Target, a HicB-like antitoxin of toxin-antitoxin system domain-containing protein: MPRAFNVIIERDSEGYYVASVPELRGCHTQAKSLDTLMKRIREAIELCLEVEGETMPSQEFIGIQRVWVETASSHF

Starting nanobody, numbered sequentially along the chain: QVQLVETGGGLVQAGGSLRLSCAASGRTLSDYHIAWFRQAPGTEREFVALILWFGMTAYADSVKGRFVISRDNDKNMAYLQMNSLKSEDTAIYYCGAVKGGSSGPRRRPSTYQYWGQGTQVTVSS

Predicted starting complex, target first:
């Protein structure tokens, strides 16, 4: 039975796309294109499930929300 | 067709280190997963370590923290650095390769399409 995993995609300061999977510890990769990134993260997820077992999905996915906060660093 | 040749095996005392190399010819390994397996007499081929075509790695529990797999796509090479060797590590070590995107468990020997002839590692106490 297929399982879904959440993938967080960000772009770093050098222009690489970086993917991480919050449900699976250590499951991340990067690539110069989104197409390559998705191929890599799919294989990374598969390996994590094979090697370290699976994260039990026990909760309903509702969404991801970005929250803005002031930082303690220089705001001047 | 990919040809794989392992080198770097030998006799070493317990606690010592060895570095195995897996040289490929015929085709570049850049699109391939590479894995090391080992086989002691009277046993089945046992998973040791793997590195996916994009660099993600995994290790057998028995070698975690002692062995490091790596690859150098420019030289068409993969490596297994073996530290803190134990007598239980004595075996013939094989490198295997399978094209990325292929189905199947990455830690099973049957998943791998190409194999080297093996290199003997012997750890004396």
């Amino acid at each position: 039975m297929p399982r879904a995993f959440n993938v967080i995609i960000e772009r770093d300061s050098e222009g690489y796309y970086v993917a991480s999977v919050p449900e699976l510890r250590g499951c991340h990769t990067q690539a110069k294109s989104l197409d390559t990134l998705m191929k890599r993260i799919r294989e990374a997820i598969e390996l994590c499930l094979e090697v370290e077992g699976e994260t039990m999905p026990s909760q309903e996915f509702i969404g991801i929300q970005r929250v803005w906060v002031e930082t303690a660093s220089s705001h001047f | 067709q990919v040809q794989l040749v392992e080198t770097g095996g030998g006799l070493v005392q317990a606690g010592g280190s060895l570095r195995l190399s897996c040289a490929a010819s015929g085709r570049t390994l850049s699109d391939y997963h590479i894995a090391w397996f080992r086989q002691a007499p009277g046993t089945e081929r046992e998973f040791v370590a793997l590195i996916l075509w994009f660099g993600m790695t995994a290790y057998a529990d028995s070698v975690k923290g002692r062995f490091v797999i790596s690859r150098d796509n420019d030289k068409n090479m993969a490596y297994l650095q073996m530290n803190s060797l134990k007598s239980e590590d004595t075996a013939i070590y094989y490198c295997g390769a399978v094209k990325g995107g292929s189905s199947g468990p990455r830690r099973r020997p049957s998943t791998y399409q190409y194999w080297g002839q093996g290199t003997q590692v012997t750890v004396s106490s």

All structures here, and the effects of every sequence change, are inferred from computational predictions rather than measured.

## Mutant 1: p.Ala58Asn

Ala58 lies in the binder's CDR2, with no contacts to assign because the starting design cannot be placed reliably on the target. Under p.Ala58Asn, the predicted affinity moves upward. Asn58 rests against Leu47 in a target helix, so the longer side chain may help by reaching a surface that alanine cannot. This mutant becomes the reference, the best design so far.

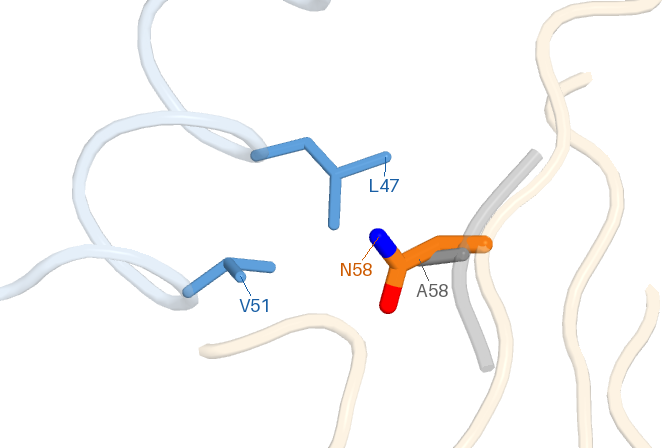
The p.Ala58Asn site near target Leu47 and Val51, with the old side chain gray, the new one orange and target residues blue. Each close-up shows one of several predicted models, with close polar atoms joined by dashes; the discussion ignores those that don't recur across predictions.

## Mutant 2: p.Trp53Tyr

In CDR2, Trp53 lies against target Arg40 and hydrogen-bonds to target Glu43. The binding outlook for p.Trp53Tyr is likely positive. Tyr53 keeps the Arg40 contact, but the hydrogen bond disappears, as does a contact between binder Arg106 and target Leu47. These losses do not explain the gain. The reference now carries both Tyr53 and Asn58.

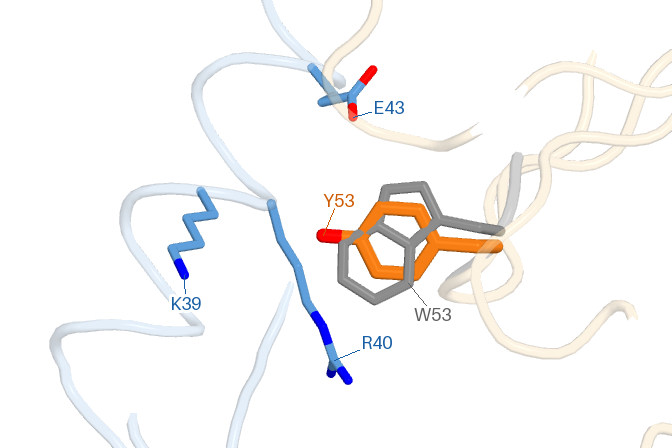
The p.Trp53Tyr site with target Lys39, Arg40 and Glu43.

## Mutant 3: p.Phe54Asp

The ring of Phe54, in CDR2, touches target Thr29 on a strand and Arg40, Glu43 and Ala44 on the helix. With p.Phe54Asp, interaction with the target is predicted to be strongly disfavoured. No reliable binding arrangement remains. Aspartate probably fails to cover the surface under the ring, and it brings a negative charge near Glu43. The reference stands.

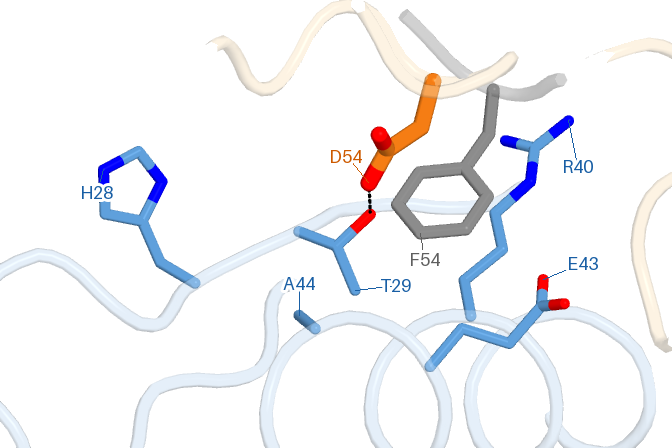
The p.Phe54Asp site with target His28, Thr29, Arg40, Glu43 and Ala44.

## Mutant 4: p.Gly101Asn

Gly101, in CDR3, hydrogen-bonds to target Glu43 through its backbone. Relative to the reference, p.Gly101Asn is likely neutral for binding. Asn101 makes the same bond, and binder Arg106 regains its contact with target Leu47. A main-chain bond needs no particular side chain, which may explain the tolerance. The replacement is not kept.

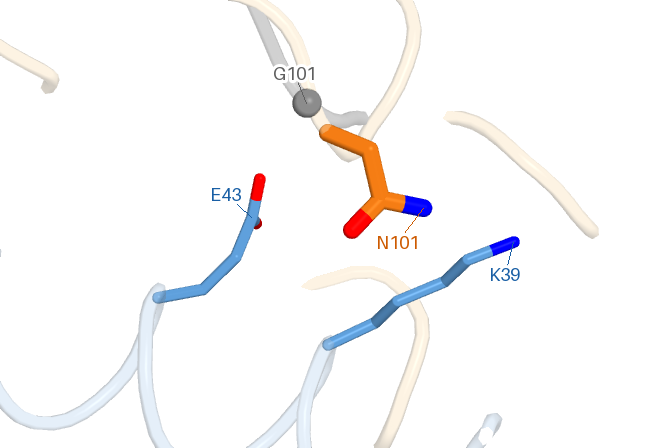
The p.Gly101Asn site with target Lys39 and Glu43.

## Mutant 5: p.Phe54Thr

This replacement returns to the CDR2 ring that spans target Thr29, Arg40, Glu43 and Ala44. Under p.Phe54Thr, the computed affinity falls steeply, and the binder's placement becomes uncertain. Threonine is uncharged, so charge repulsion cannot be the whole story at this position. Losing the broad nonpolar face is a more likely common cause. Phe54 stays.

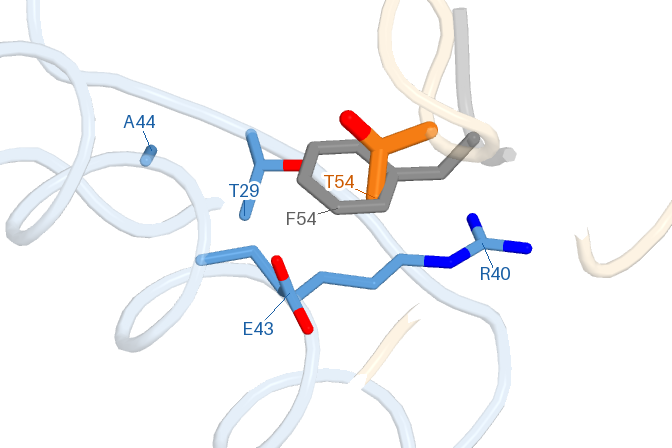
The p.Phe54Thr site with target Thr29, Arg40, Glu43 and Ala44.

## Mutant 6: p.Gly100Val/p.Arg106Tyr/p.Arg108Asn

All three positions lie in CDR3. Gly100 grazes target Glu43 and Arg108 grazes target Glu50, while Arg106 forms salt bridges with Glu43 and Glu46 and a backbone hydrogen bond to Glu50. The predicted binding outlook is strongly negative, with no dependable model of the complex. Removing positive charge opposite an acidic helix is a plausible cause, but the three effects cannot be separated. None is kept.

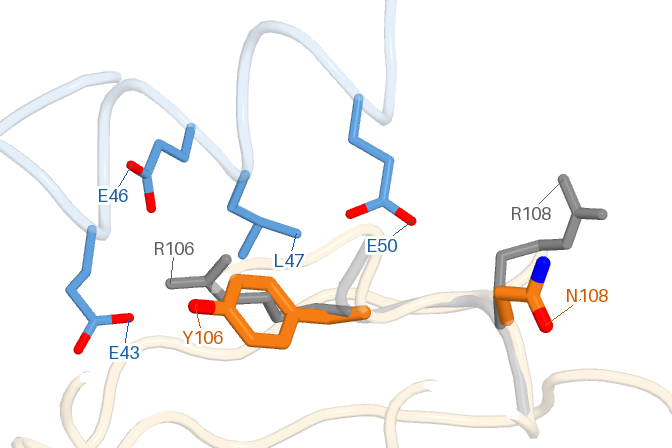
The p.Arg106Tyr and p.Arg108Asn replacements, laid onto the reference pose, with target Glu43, Glu46, Leu47 and Glu50.

## Mutant 7: p.Met56Glu

Met56, in CDR2, sits against target Ala44 and Leu47. With p.Met56Glu, the modelled interaction is heavily disfavoured. Glu56 loses those contacts and only brushes target Gly26 and His28. A carboxylate is costly to withdraw from water, so it is probably a poor partner for this nonpolar patch. The reference keeps Met56.

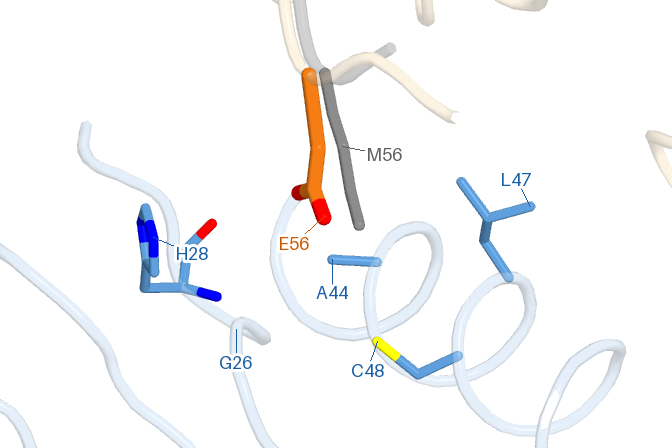
The p.Met56Glu site with target Gly26, His28, Ala44, Leu47 and Cys48.

## Mutant 8: p.Phe54His

Here another ring replaces binder Phe54 over target Thr29, Arg40, Glu43 and Ala44. The p.Phe54His replacement is likely to be highly detrimental to binding. Once again, the binder has no trustworthy position on the target. Histidine is aromatic but smaller and more polar, suggesting that the site needs the size and hydrophobicity of phenylalanine. The reference is unchanged.

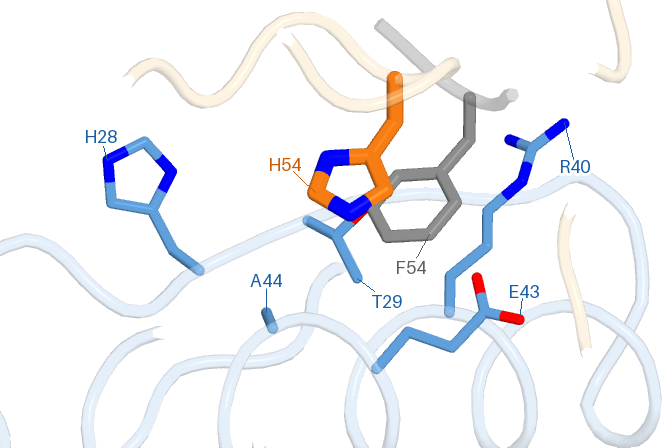
The p.Phe54His site with target His28, Thr29, Arg40, Glu43 and Ala44.

## Mutant 9: p.Leu50Tyr

Leu50, in CDR2, makes a nonpolar contact with target Leu47. Under p.Leu50Tyr, the expected affinity drops sharply, and the complex can no longer be modelled with confidence. The long, rigid tyrosine side chain may simply be too large for the space beside the helix. It is not carried forward.

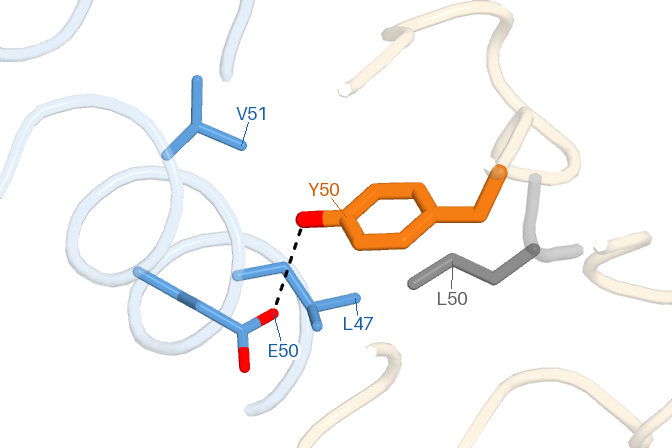
The p.Leu50Tyr site with target Leu47, Glu50 and Val51.

## Mutant 10: p.Leu50Gly

This replacement removes the binder's Leu50 side chain from beside target Leu47 altogether. The binding outlook for p.Leu50Gly is likely neutral. Gly50 has no lasting contact with the target. Elsewhere, binder Asn58 gains target Val51, while binder Pro105 loses target Glu50. Position 50 thus seems to tolerate an empty space much better than extra bulk. The reference retains Leu50.

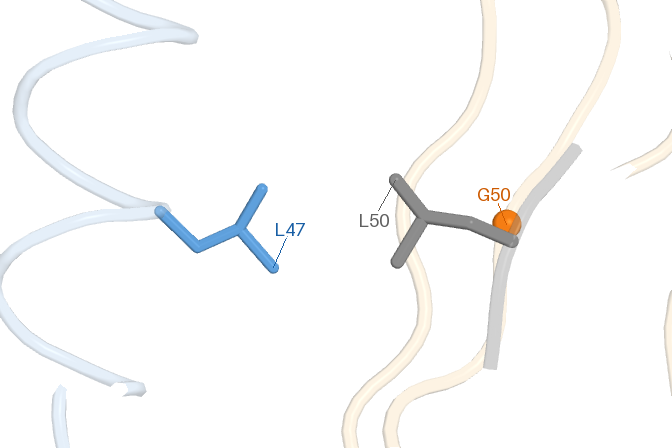
The p.Leu50Gly site with target Leu47.

## Mutant 11: p.Arg108Tyr

Arg108, in CDR3, is only in glancing contact with target Glu50. With p.Arg108Tyr, the predicted interaction is essentially unaffected. Tyr108 touches Glu50 just as lightly. This position appears peripheral, and its positive charge seems to add little despite the nearby glutamate. The replacement is not adopted.

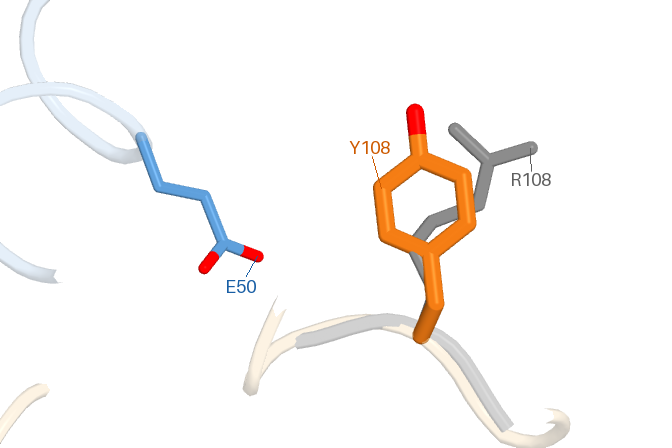
The p.Arg108Tyr site with target Glu50.

## Mutant 12: p.Arg106Ser

Arg106, in CDR3, pairs with target Glu43 and Glu46, and its backbone bonds to target Glu50. Relative to the reference, p.Arg106Ser is predicted to be very damaging to binding. No convincing bound arrangement survives. Serine has neither the reach nor the charge to bridge the glutamates, so this single replacement points to Arg106 as an anchor. Its loss could be enough to explain mutant 6. The reference holds.

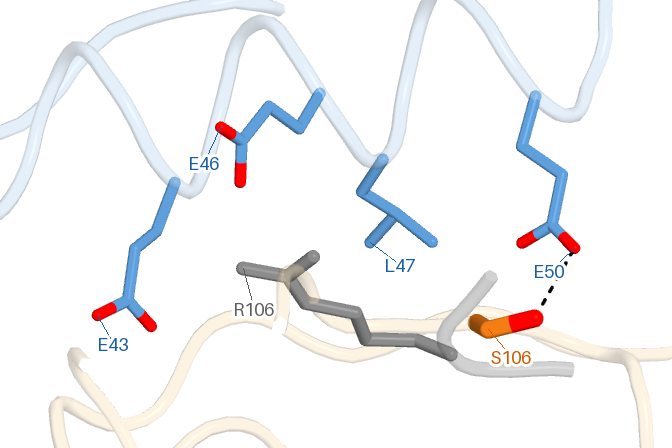
The p.Arg106Ser site with target Glu43, Glu46, Leu47 and Glu50.

## Mutant 13: p.Phe54Thr/p.Met56Tyr/p.Arg107Tyr

In CDR2, Phe54 covers target Thr29, Arg40, Glu43 and Ala44, and Met56 meets Ala44 and Leu47. In CDR3, Arg107 lies along target Glu50 and Val51, with a backbone hydrogen bond to Glu50. Under these replacements, the predicted affinity moves far downward, and the binder's position is unresolved. Since p.Phe54Thr does this alone, we learn little about either tyrosine, except that together they do not rescue it. All three are dropped.

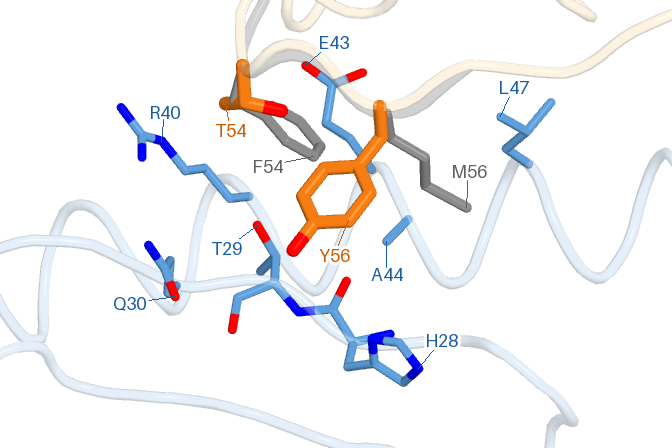
The p.Phe54Thr and p.Met56Tyr replacements, laid onto the reference pose, with target residues including Thr29, Arg40, Glu43, Ala44 and Leu47.

## Mutant 14: p.Gly101Ser/p.Pro105Lys/p.Arg107His

Within CDR3, the backbone of Gly101 bonds to target Glu43, and Pro105 leans on target Glu50. Arg107 touches Glu50 and Val51 and bonds to Glu50 through its backbone. The binding outlook for this combination is likely negative.

Ser101 keeps the backbone bond and adds another hydrogen bond to Glu43, and Lys105 still touches Glu50. His107 keeps the Glu50 interactions but loses Val51, and binder Asn58 loses target Leu47. Reduced nonpolar contact, or the loss of proline's rigidity, may outweigh the added bond, though no single replacement can be blamed. The reference stays.

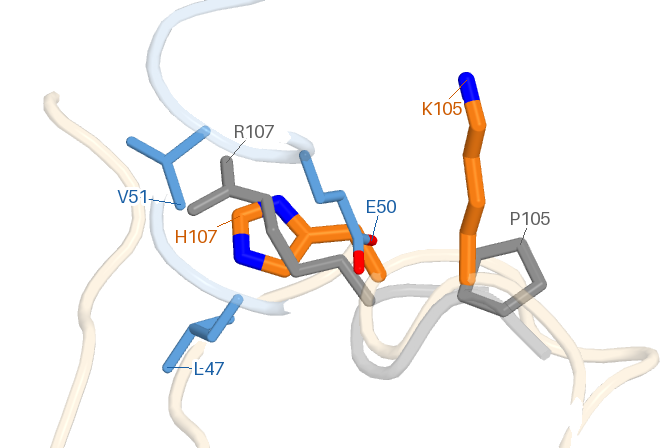
The p.Pro105Lys and p.Arg107His replacements with target Leu47, Glu50 and Val51.

## Mutant 15: p.Leu52Ala/p.Phe54Asp/p.Gly101Ser

Leu52, in CDR2, rests on target Glu43 and Leu47, near where Phe54 meets Thr29, Arg40, Glu43 and Ala44. Gly101 supplies its CDR3 backbone bond to Glu43. In this mutant, interaction with the target is expected to be severely disfavoured, and no reliable complex emerges. The p.Phe54Asp replacement is enough to account for that, which leaves the effects of the other two unknown. None is retained.

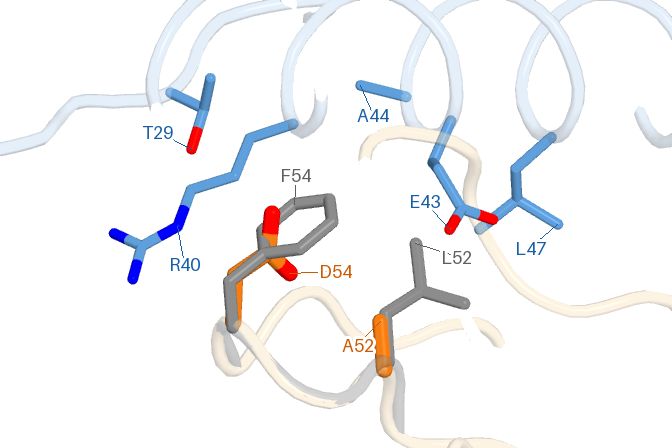
The p.Leu52Ala and p.Phe54Asp replacements, laid onto the reference pose, with target Thr29, Arg40, Glu43, Ala44 and Leu47.

## Mutant 16: p.Gly100Val/p.Pro105Lys/p.Arg107His

In CDR3, Gly100 skims target Glu43, Pro105 touches target Glu50, and Arg107 contacts Glu50 and Val51, with a backbone bond to Glu50. The combination is likely to be very detrimental to binding, and the binder cannot be placed with confidence. Mutant 14 shares the replacements at 105 and 107 yet fares less badly. Suspicion therefore falls on Val100, whose branched side chain may restrict the loop, although the absence of Ser101 could also matter. The reference is unchanged.

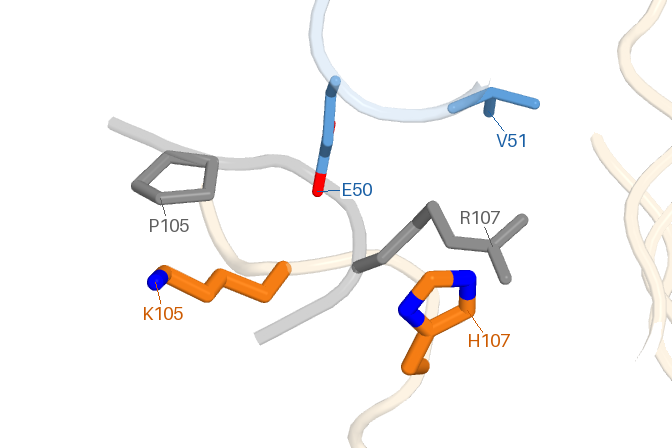
The p.Pro105Lys and p.Arg107His replacements with target Glu50 and Val51.

## Mutant 17: p.Leu52Val

Leu52 reaches from CDR2 to target Glu43 and Leu47. Under p.Leu52Val, the computed affinity falls a long way. Val52 loses Glu43 and only just reaches Leu47, and binder Pro105 loses target Glu50. Valine is also hydrophobic but is a carbon shorter, so reach and shape seem to matter here. Leu52 stays.

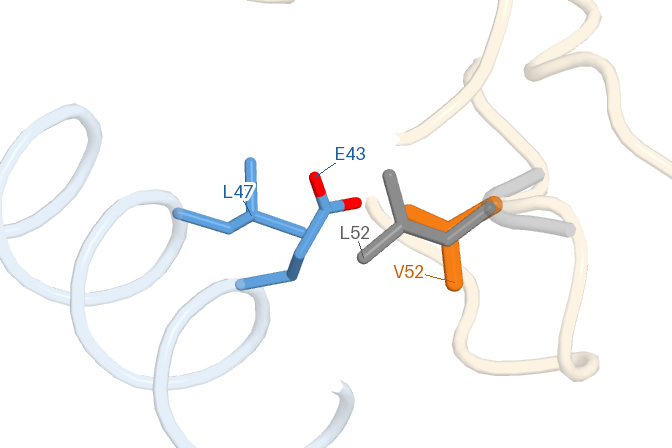
The p.Leu52Val site with target Glu43 and Leu47.

## Mutant 18: p.Leu50Val/p.Met56Phe/p.Arg107Val

In CDR2, Leu50 touches target Leu47, and Met56 touches Ala44 and Leu47. In CDR3, Arg107 lies on target Glu50 and Val51, with its backbone bonded to Glu50. The binding outlook for this combination is likely positive.

Val50 keeps Leu47, while Phe56 holds Ala44 and Leu47 and extends to target Cys27 and Cys48. Val107 retains only the packing against Glu50. Binder Asn58 and framework Phe47 now both meet target Val51, and binder Arg106 adds a salt bridge to Glu50. Fuller nonpolar coverage and the extra charge pairing plausibly explain the gain, but no one replacement can take the credit. All three enter the reference.

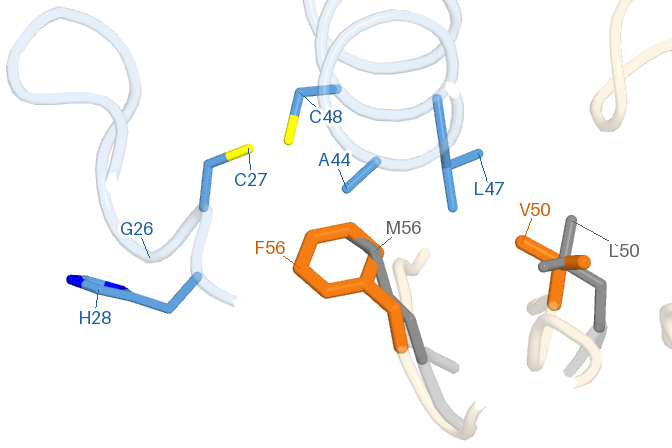
The p.Leu50Val and p.Met56Phe replacements with target Gly26, Cys27, His28, Ala44, Leu47 and Cys48.

## What the target asks of a binder

The best design overall is mutant 18: QVQLVETGGGLVQAGGSLRLSCAASGRTLSDYHIAWFRQAPGTEREFVAVILYFGFTNYADSVKGRFVISRDNDKNMAYLQMNSLKSEDTAIYYCGAVKGGSSGPRVRPSTYQYWGQGTQVTVSS

It carries p.Leu50Val/p.Trp53Tyr/p.Met56Phe/p.Ala58Asn/p.Arg107Val. Its predicted binding is far better than that of the starting design, although confidence in the modelled interface is only moderate.

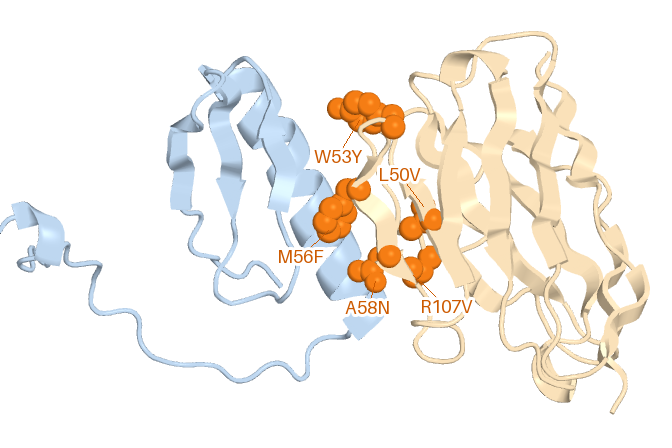
The whole final complex, with the target pale blue, the binder pale orange and side chains that differ from the start as orange spheres.

The predictions favour a binder that meets both the nonpolar and the acidic parts of the target helix running from Arg40 to Val51. CDR2 supplies most of the nonpolar cover: Phe54 over target Thr29, Arg40 and Glu43, Leu52 reaching Glu43 and Leu47, and a large hydrophobic residue such as Phe56 across Cys27, Ala44, Leu47 and Cys48. Around target Leu47 and Val51, a compact side chain at binder position 50, together with Asn58 and Phe47, completes the patch.

The acidic part calls for a long, positive side chain at binder position 106, where arginine pairs with target Glu43, Glu46 and Glu50. Binder His33 and the backbone of Gly101 add hydrogen bonds to Glu43, while Pro105 and Val107 lie against Glu50. Positions 101 and 108 appear to allow some variation.

The predictions argue against smaller or polar residues at binder position 54, shortening Leu52, a negative charge at 56, a bulky ring at 50 and the loss of Arg106. More tentatively, they favour leaving position 100 as glycine.